An arginine on a surface loop stands out at this site, where the starting binder meets it with both side-chain and backbone hydrogen bonds. It belongs to a 4'-phosphopantetheinyl transferase domain-containing protein from Flavobacterium, the target of an 89-residue minibinder.

Target sequence: MIGNDVVDLVLAKTESNWRRKGYLDKLYTTWEQTIIKKSVHPDEMVWVLWSIKESVYKAYQRIEYNEGFYPIKIEVQSLENDGDGYNSTTALFGILFYGQTTIKDGIVHTVVVQYKSDLEKIKRLPVTNYKKNKKGLPIHVHTGAPVSVSHHGRSTIVVGLDYNNL

Starting binder: VSILDLPPEERFNRAWVRAKRIRERYGEAISRHVVAFLAAQDYDDETWDELERIAARVDPERMRRVLRALNRLEPEEAEELIRRAAEAV

A model of the two together, with the target as the first chain:
Amino acid sequence: MIGNDVVDLVLAKTESNWRRKGYLDKLYTTWEQTIIKKSVHPDEMVWVLWSIKESVYKAYQRIEYNEGFYPIKIEVQSLENDGDGYNSTTALFGILFYGQTTIKDGIVHTVVVQYKSDLEKIKRLPVTNYKKNKKGLPIHVHTGAPVSVSHHGRSTIVVGLDYNNL
Amino acid sequence: VSILDLPPEERFNRAWVRAKRIRERYGEAISRHVVAFLAAQDYDDETWDELERIAARVDPERMRRVLRALNRLEPEEAEELIRRAAEAV
């Protein structure tokens, strides 16, 4: 299973106001809010954590479709700095997801997978390399394998798992 | 059962579904990240109905202007803007 989310930080600032009373309480656990408030760049950290939750939500849709969304139940359990980004573990409904987040040129991009060994198999694909299946889920245009697609601002990123790099 | 009578978690979930459906009318012209901001507002069912009426009649650029205004306004002012805009469409 794979999910991704891309956030253009400049555009995100115009589209939402995470400092509004009650916003953090509705979307983030107490631990996640502490991480945001202690961060040198809290605006950036808010979107890092959100992109993880969104990526997990997208990956989970392939396991069990759910029209609703419960961001509090998507609990980031660890977040460790790794150079220009973060490695994370996140729990949803008893399932662990493993994430890599990069931050470059005001763009946050997160990819999550269900198995830790799949982190090294993540590949960015050309934006032409996906189509939607009968359920509306993105798949690789040639192999039919699951892919994840995220669009924000002028960024569109398609990711998949490449088992041939073993 | 009215949205504001639901437990907080279920209230967010119902608001999320309504915000997602509004955004889906516009596709990529309206960012999906706006959905979380809208769902975090404590709008009642009438306010959601009014926002849906606006979304049914205005183009993406005008909707983006509405959404940016809602982002800046205090909650009561935002609800008043929605009410007036829905009457105008």

Every structure and outcome here is a computed prediction, untested by experiment. Each candidate is made from, and compared with, the working design, meaning the best one so far.

## K20H/E28Q

Is K20H/E28Q predicted to weaken binding? No, binding looks unaffected. The binder's K20, in helix 1, only grazes the target, and histidine makes no lasting contact. Loop residue 28 rests against the target's H151 with or without its charge. The starting binder remains the working design.

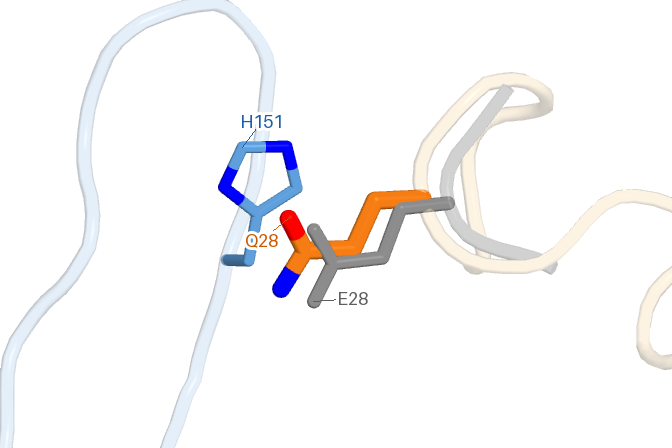
E28Q beside the target's H151, with the old side chain gray, the new one orange and target residues blue. In every panel, a dashed line is a polar contact in that particular model; a bond that most other predictions lack is treated as absent in the text.

## S31T

What is the net effect of S31T? A net loss in predicted binding. The binder's loop serine hydrogen-bonds to the target's E15 and H152, whereas threonine only leans on H152. Its extra methyl group may keep the hydroxyl from lining up. Serine stays.

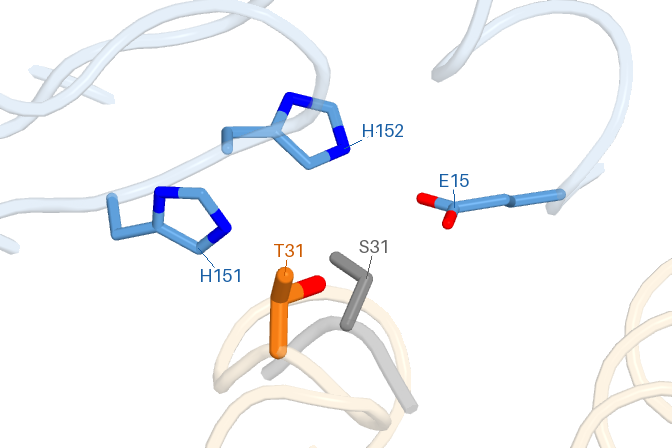
S31T with the target's E15, H151 and H152.

## F12Y/A40E

Does F12Y/A40E affect binding? It seems to: predicted binding weakens sharply. In helix 1, tyrosine keeps phenylalanine's contacts with the target's L27 and P71. In helix 2, glutamate keeps alanine's contacts and adds a salt bridge to the target's R20. Elsewhere, though, the binder's W16, V17 and H33 lose some packing. Either larger, more polar side chain could be disturbing the fit, and neither is kept.

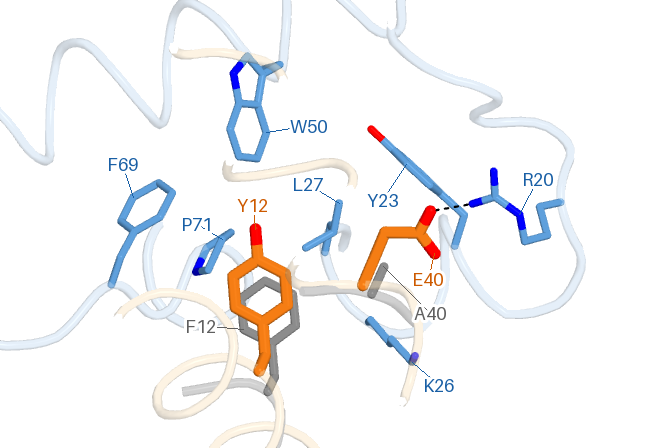
F12Y/A40E among target residues including R20, Y23, K26, L27 and P71.

## E9Q

Does E9Q loosen the binder's hold? No, the modelled hold is unaffected. This helix 1 position trades a salt bridge with the target's K73 for packing against its I72. The bridge may be worth little, as is common for charge pairs exposed to water. E9 stays.

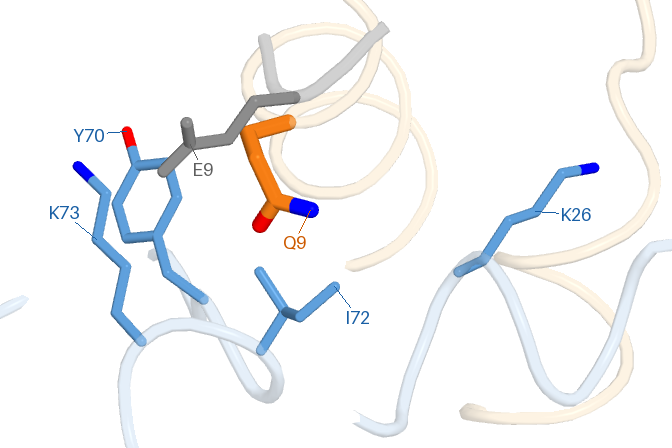
E9Q near the target's Y70, I72 and K73.

## F37W/R68M

Up, down, or flat: predicted binding after F37W/R68M? Flat. In helix 2, tryptophan covers the target's S16, N17 and Y23 as phenylalanine does, and also reaches R20. Position 68, in helix 4, merely brushes the target's T14 either way. Small packing losses elsewhere may offset the larger ring, and the pair is set aside.

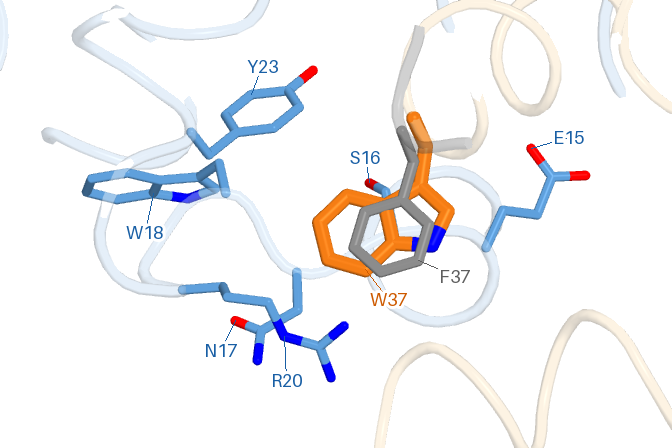
F37W with target residues including S16, N17, R20 and Y23.

## H33Q

Is H33Q expected to weaken binding? No, it is predicted to strengthen it. The helix 2 histidine lies against the target's V7, W47 and H152. Glutamine lets go of V7, keeps the other two and hydrogen-bonds to H152, while the binder's S31 gives up its own bond to that residue. A flexible amide may simply be a better partner for H152 than another ring. H33Q joins the working design.

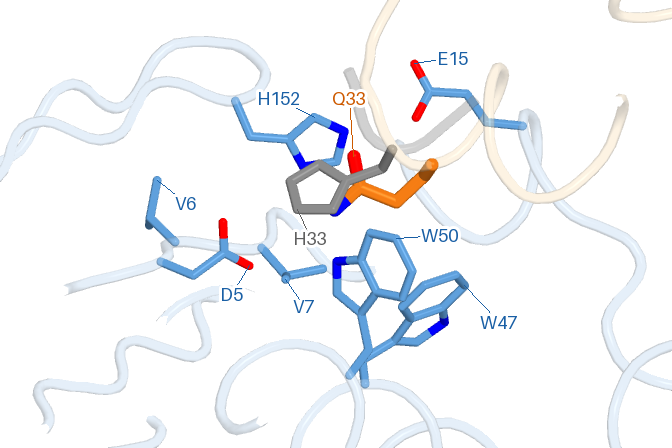
H33Q with target residues including V7, W47 and H152.

## E10R

Where does E10R leave binding overall? With a predicted net loss. The helix 1 glutamate packs against the target's Y70 and hydrogen-bonds to it, but arginine finds no stable contact. The bond from the binder's Q33 to the target's H152 also disappears. A carboxylate is a good acceptor for a tyrosine hydroxyl, a role arginine cannot fill, which probably explains the drop. E10 stays.

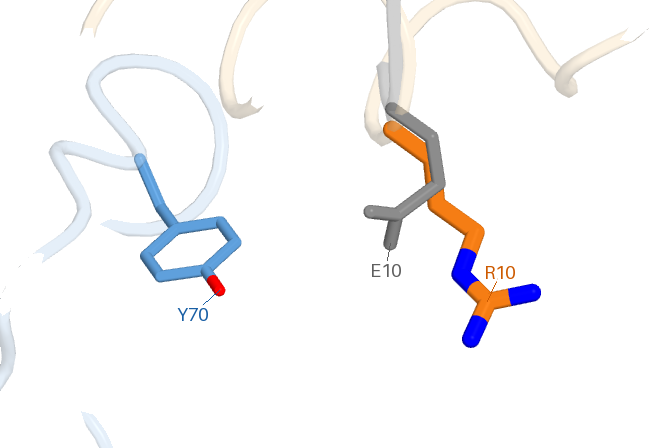
E10R beside the target's Y70.

## L4A/R32L

Does L4A/R32L change how the binder binds? It seems to: computed binding improves. Loop position 4 is out of regular contact before and after. In helix 2, R32 gives up a salt bridge to the target's E54, and leucine only skims W50 and E54. Next door, the binder's Q33 gains packing on the target's A12 and a backbone hydrogen bond to S16.

Removing the long, charged side chain may let helix 2 settle more closely, although the two substitutions cannot be judged separately. Both are carried forward.

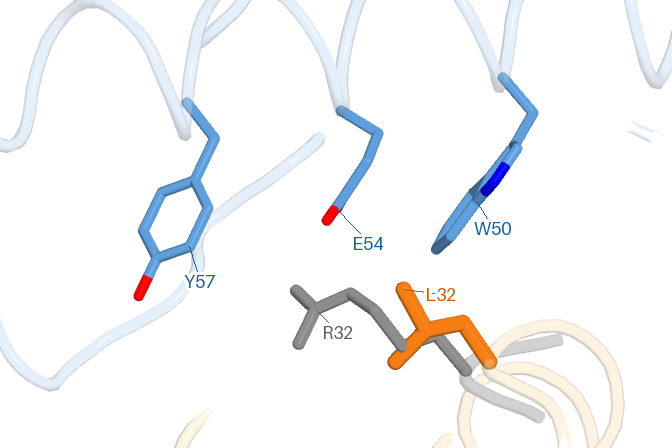
R32L near the target's W50, E54 and Y57.

## A78Q

Does A78Q reduce the binder's grip? No, the predicted grip is unchanged. Alanine in helix 5 has no regular contact with the target, and glutamine only just reaches its R20, while the binder's F37 loses touch with that arginine. The working design keeps alanine.

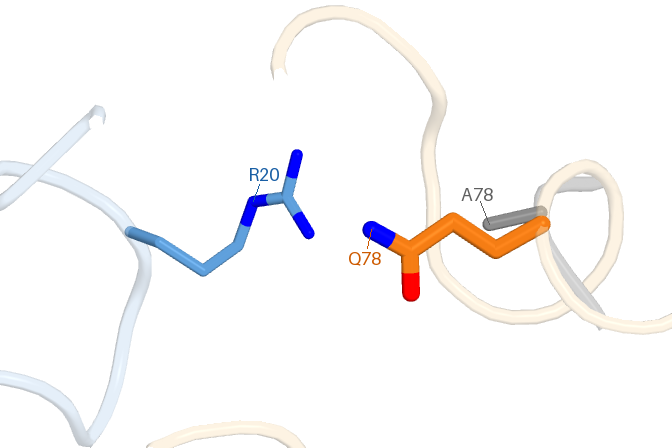
A78Q near the target's R20.

## E28D/L70A

After E28D/L70A, is predicted binding up, down, or flat? Down, by a lot. Aspartate still rests on the target's H151, and position 70, in helix 4, is only lightly in touch with the target's R20 either way. The binder's Q33 loses its contacts with the target's A12 and S16, but the local changes hardly explain so large a fall. One possibility is that leucine supports the binder's own fold. Neither substitution is kept.

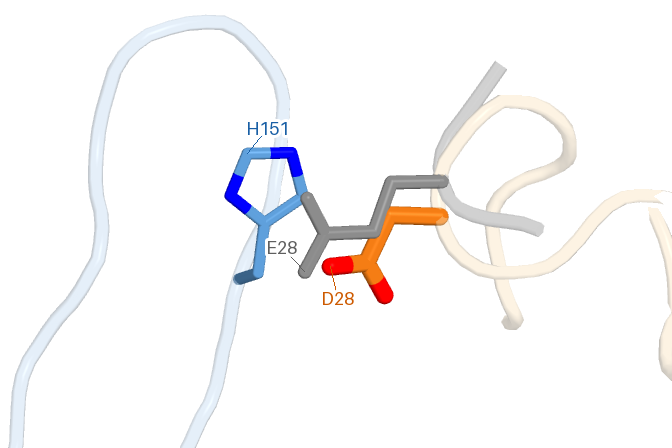
E28D against the target's H151.

## E28A

Does E28A weaken binding in the model? No, binding looks unaffected. Alanine nearly loses contact with the target's H151, and the salt bridge from the binder's E9 to the target's K73 goes too. Neither contact appears essential, and the working design is unchanged.

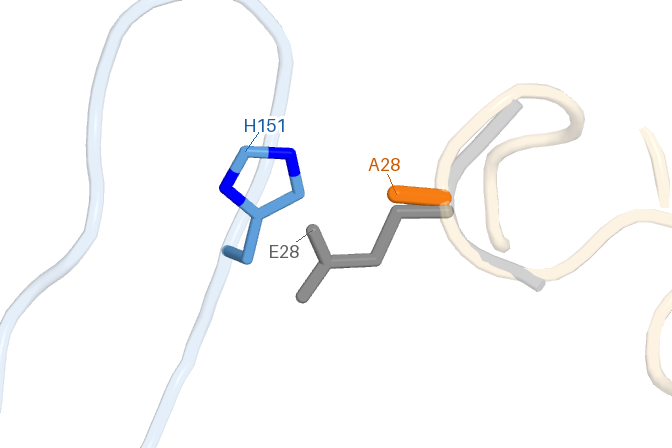
E28A beside the target's H151.

## F12Y/N13V

What is the net effect of F12Y/N13V? A large loss in predicted binding. The binder's N13, in helix 1, packs on the target's G68 and Y70 and hydrogen-bonds to Y70 and the F69 backbone. Valine has no polar group and keeps only the Y70 packing. Tyrosine at 12 holds the target's L27 and P71 but slips off K26.

The missing hydrogen bonds are a plausible cause, yet F12Y has now appeared in two steep declines and may share the blame. Both are dropped.

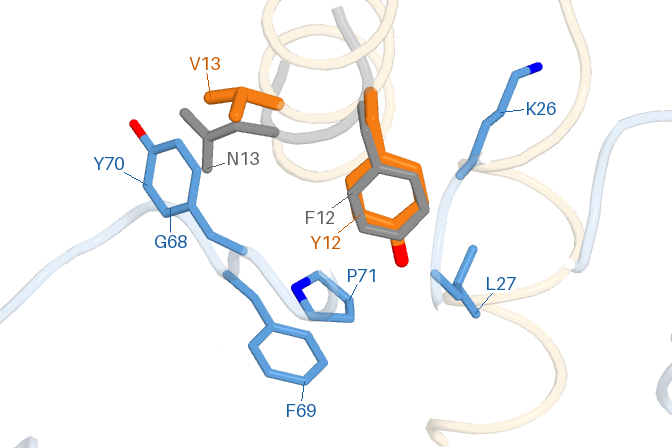
F12Y/N13V with the target's K26, L27, G68, F69, Y70 and P71.

## P60L/A78D

Does P60L/A78D make a difference to binding? It seems to: predicted binding improves. Position 60, in helix 4, stays clear of the target, while aspartate at 78 forms a salt bridge with the target's R20. The binder's Q41 and L70 also gain contacts with that arginine, though its N71 loses one.

Since neutral glutamine at 78 brought no gain, the negative charge is an appealing explanation, but P60L could contribute through the binder's fold. Both enter the working design.

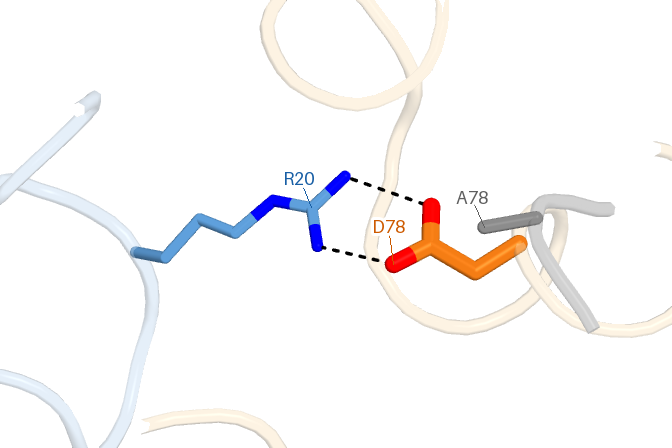
A78D with the target's R20.

## N71R

Does N71R reduce the hold on the target? Yes, the predicted hold is reduced. The binder's N71, in helix 4, hydrogen-bonds to the backbone of the target's E15, S16 and N17. Arginine replaces this network with a bond to the T14 backbone and some packing, though its own backbone still bonds to N17. The binder's Q33 also loses contacts. A short amide seems to suit this stretch better, so N71 stays.

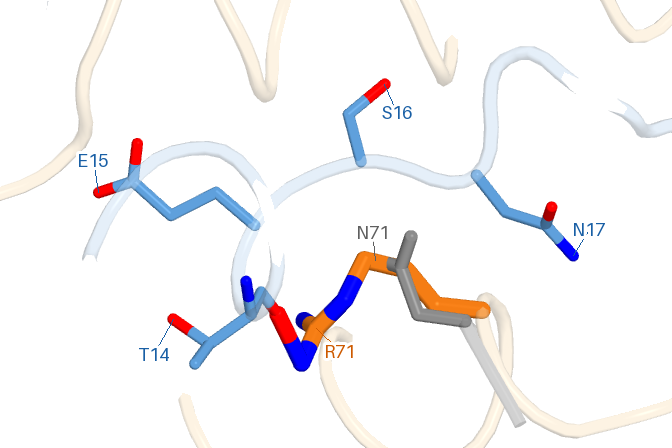
N71R along the target's T14, E15, S16 and N17.

## E28D

Up, down, or flat: computed binding after E28D alone? Flat. In the working design, glutamate now hydrogen-bonds to the target's H151 as well as packing on it, and the shorter aspartate keeps only the packing. This points to L70A as the likelier cause of the earlier E28D/L70A loss, although the working design has changed since then. E28 stays.

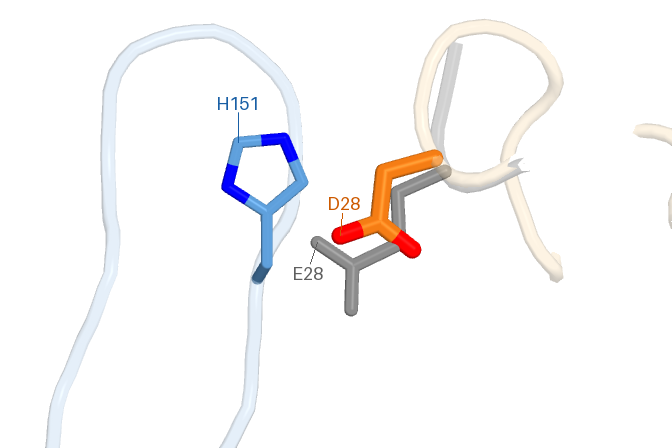
E28D next to the target's H151.

## E9T

Is E9T predicted to weaken binding? No, binding looks the same. By now the binder's E9 only grazes the target's Y70 and K73, and threonine is just as loosely placed by Y70 and I72. With so little to lose or gain, the working design stands.

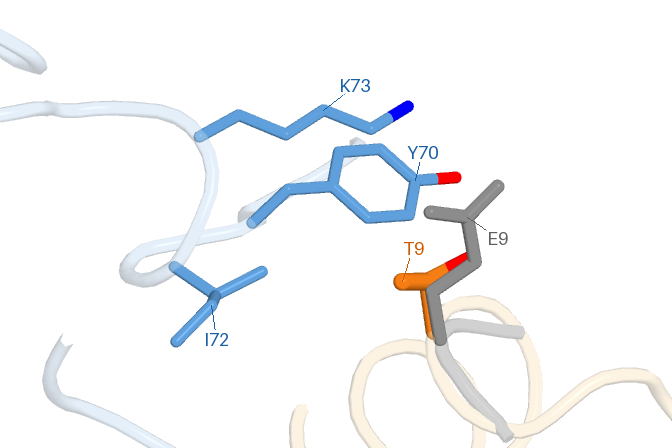
E9T near the target's Y70, I72 and K73.

## E9M/W16L

What does E9M/W16L do to binding on balance? It brings a large predicted loss. Methionine adds packing on the target's Y70 and K73. Further along helix 1, the binder's W16 spans the target's W50 and F69, while leucine reaches only F69. The binder's E10 and N13 also lose contacts with the target's Y70.

Position 9 has tolerated other substitutions, so losing the broad aromatic ring is the likelier cause, though W16L is not tested alone. Neither is kept.

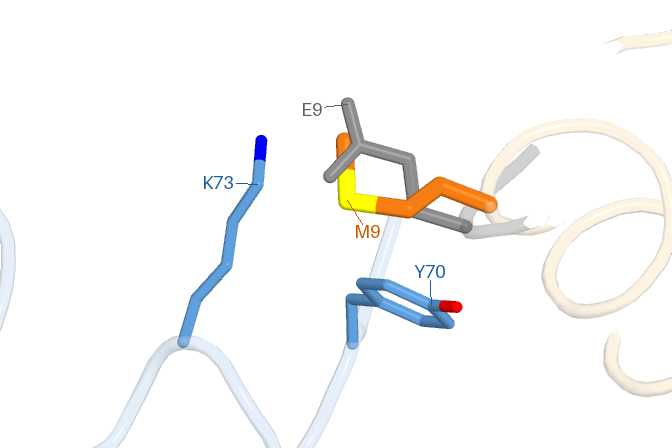
E9M with the target's Y70 and K73.

## What the predictions favor

The best design carries L4A/R32L/H33Q/P60L/A78D. It is predicted to bind far better than the starting binder, with a confidently modelled interface.

Its sequence: VSIADLPPEERFNRAWVRAKRIRERYGEAISLQVVAFLAAQDYDDETWDELERIAARVDLERMRRVLRALNRLEPEEDEELIRRAAEAV

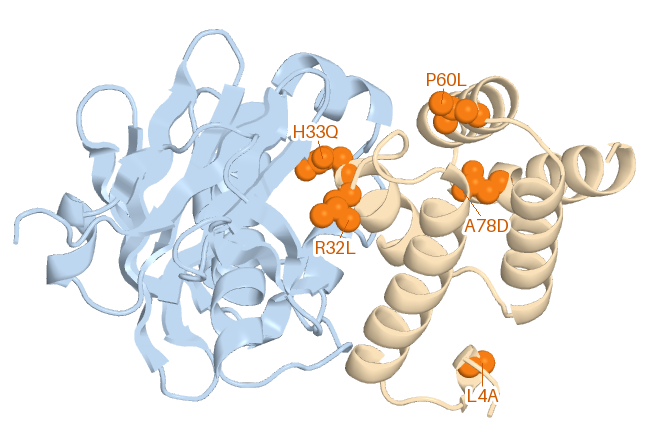
The whole final complex, with the target pale blue, the binder pale orange and the side chains that differ from the start as orange spheres.

On the binder's helix 1, the predictions favor an acceptor at 10 and an amide at 13 for the target's F69 and Y70 loop. They also favor keeping F12 against the target's L27 and P71, and a large aromatic at 16 across its W50 and F69. The evidence for 12, 13 and 16 comes only from paired substitutions.

Around the start of helix 2, the preferred side chains are serine at 31 for the target's E15 and glutamine at 33 for its H152, with leucine at 32 accepted in place of a salt bridge. Further on, an aromatic at 37 covers the target's S16 and N17, and a short amide at 71 bonds to their backbone. The target's R20 appears to welcome aspartate at 78. Binder positions 9 and 28 look comparatively forgiving.

The substitutions to avoid are S31T, E10R and N71R, each predicted to weaken binding alone, and probably L70A, with F12Y, N13V, W16L and A40E also suspect. Overall, the predictions favor compact, well-placed hydrogen-bonding groups alongside intact aromatic packing, and an extra salt bridge is no guarantee of a gain.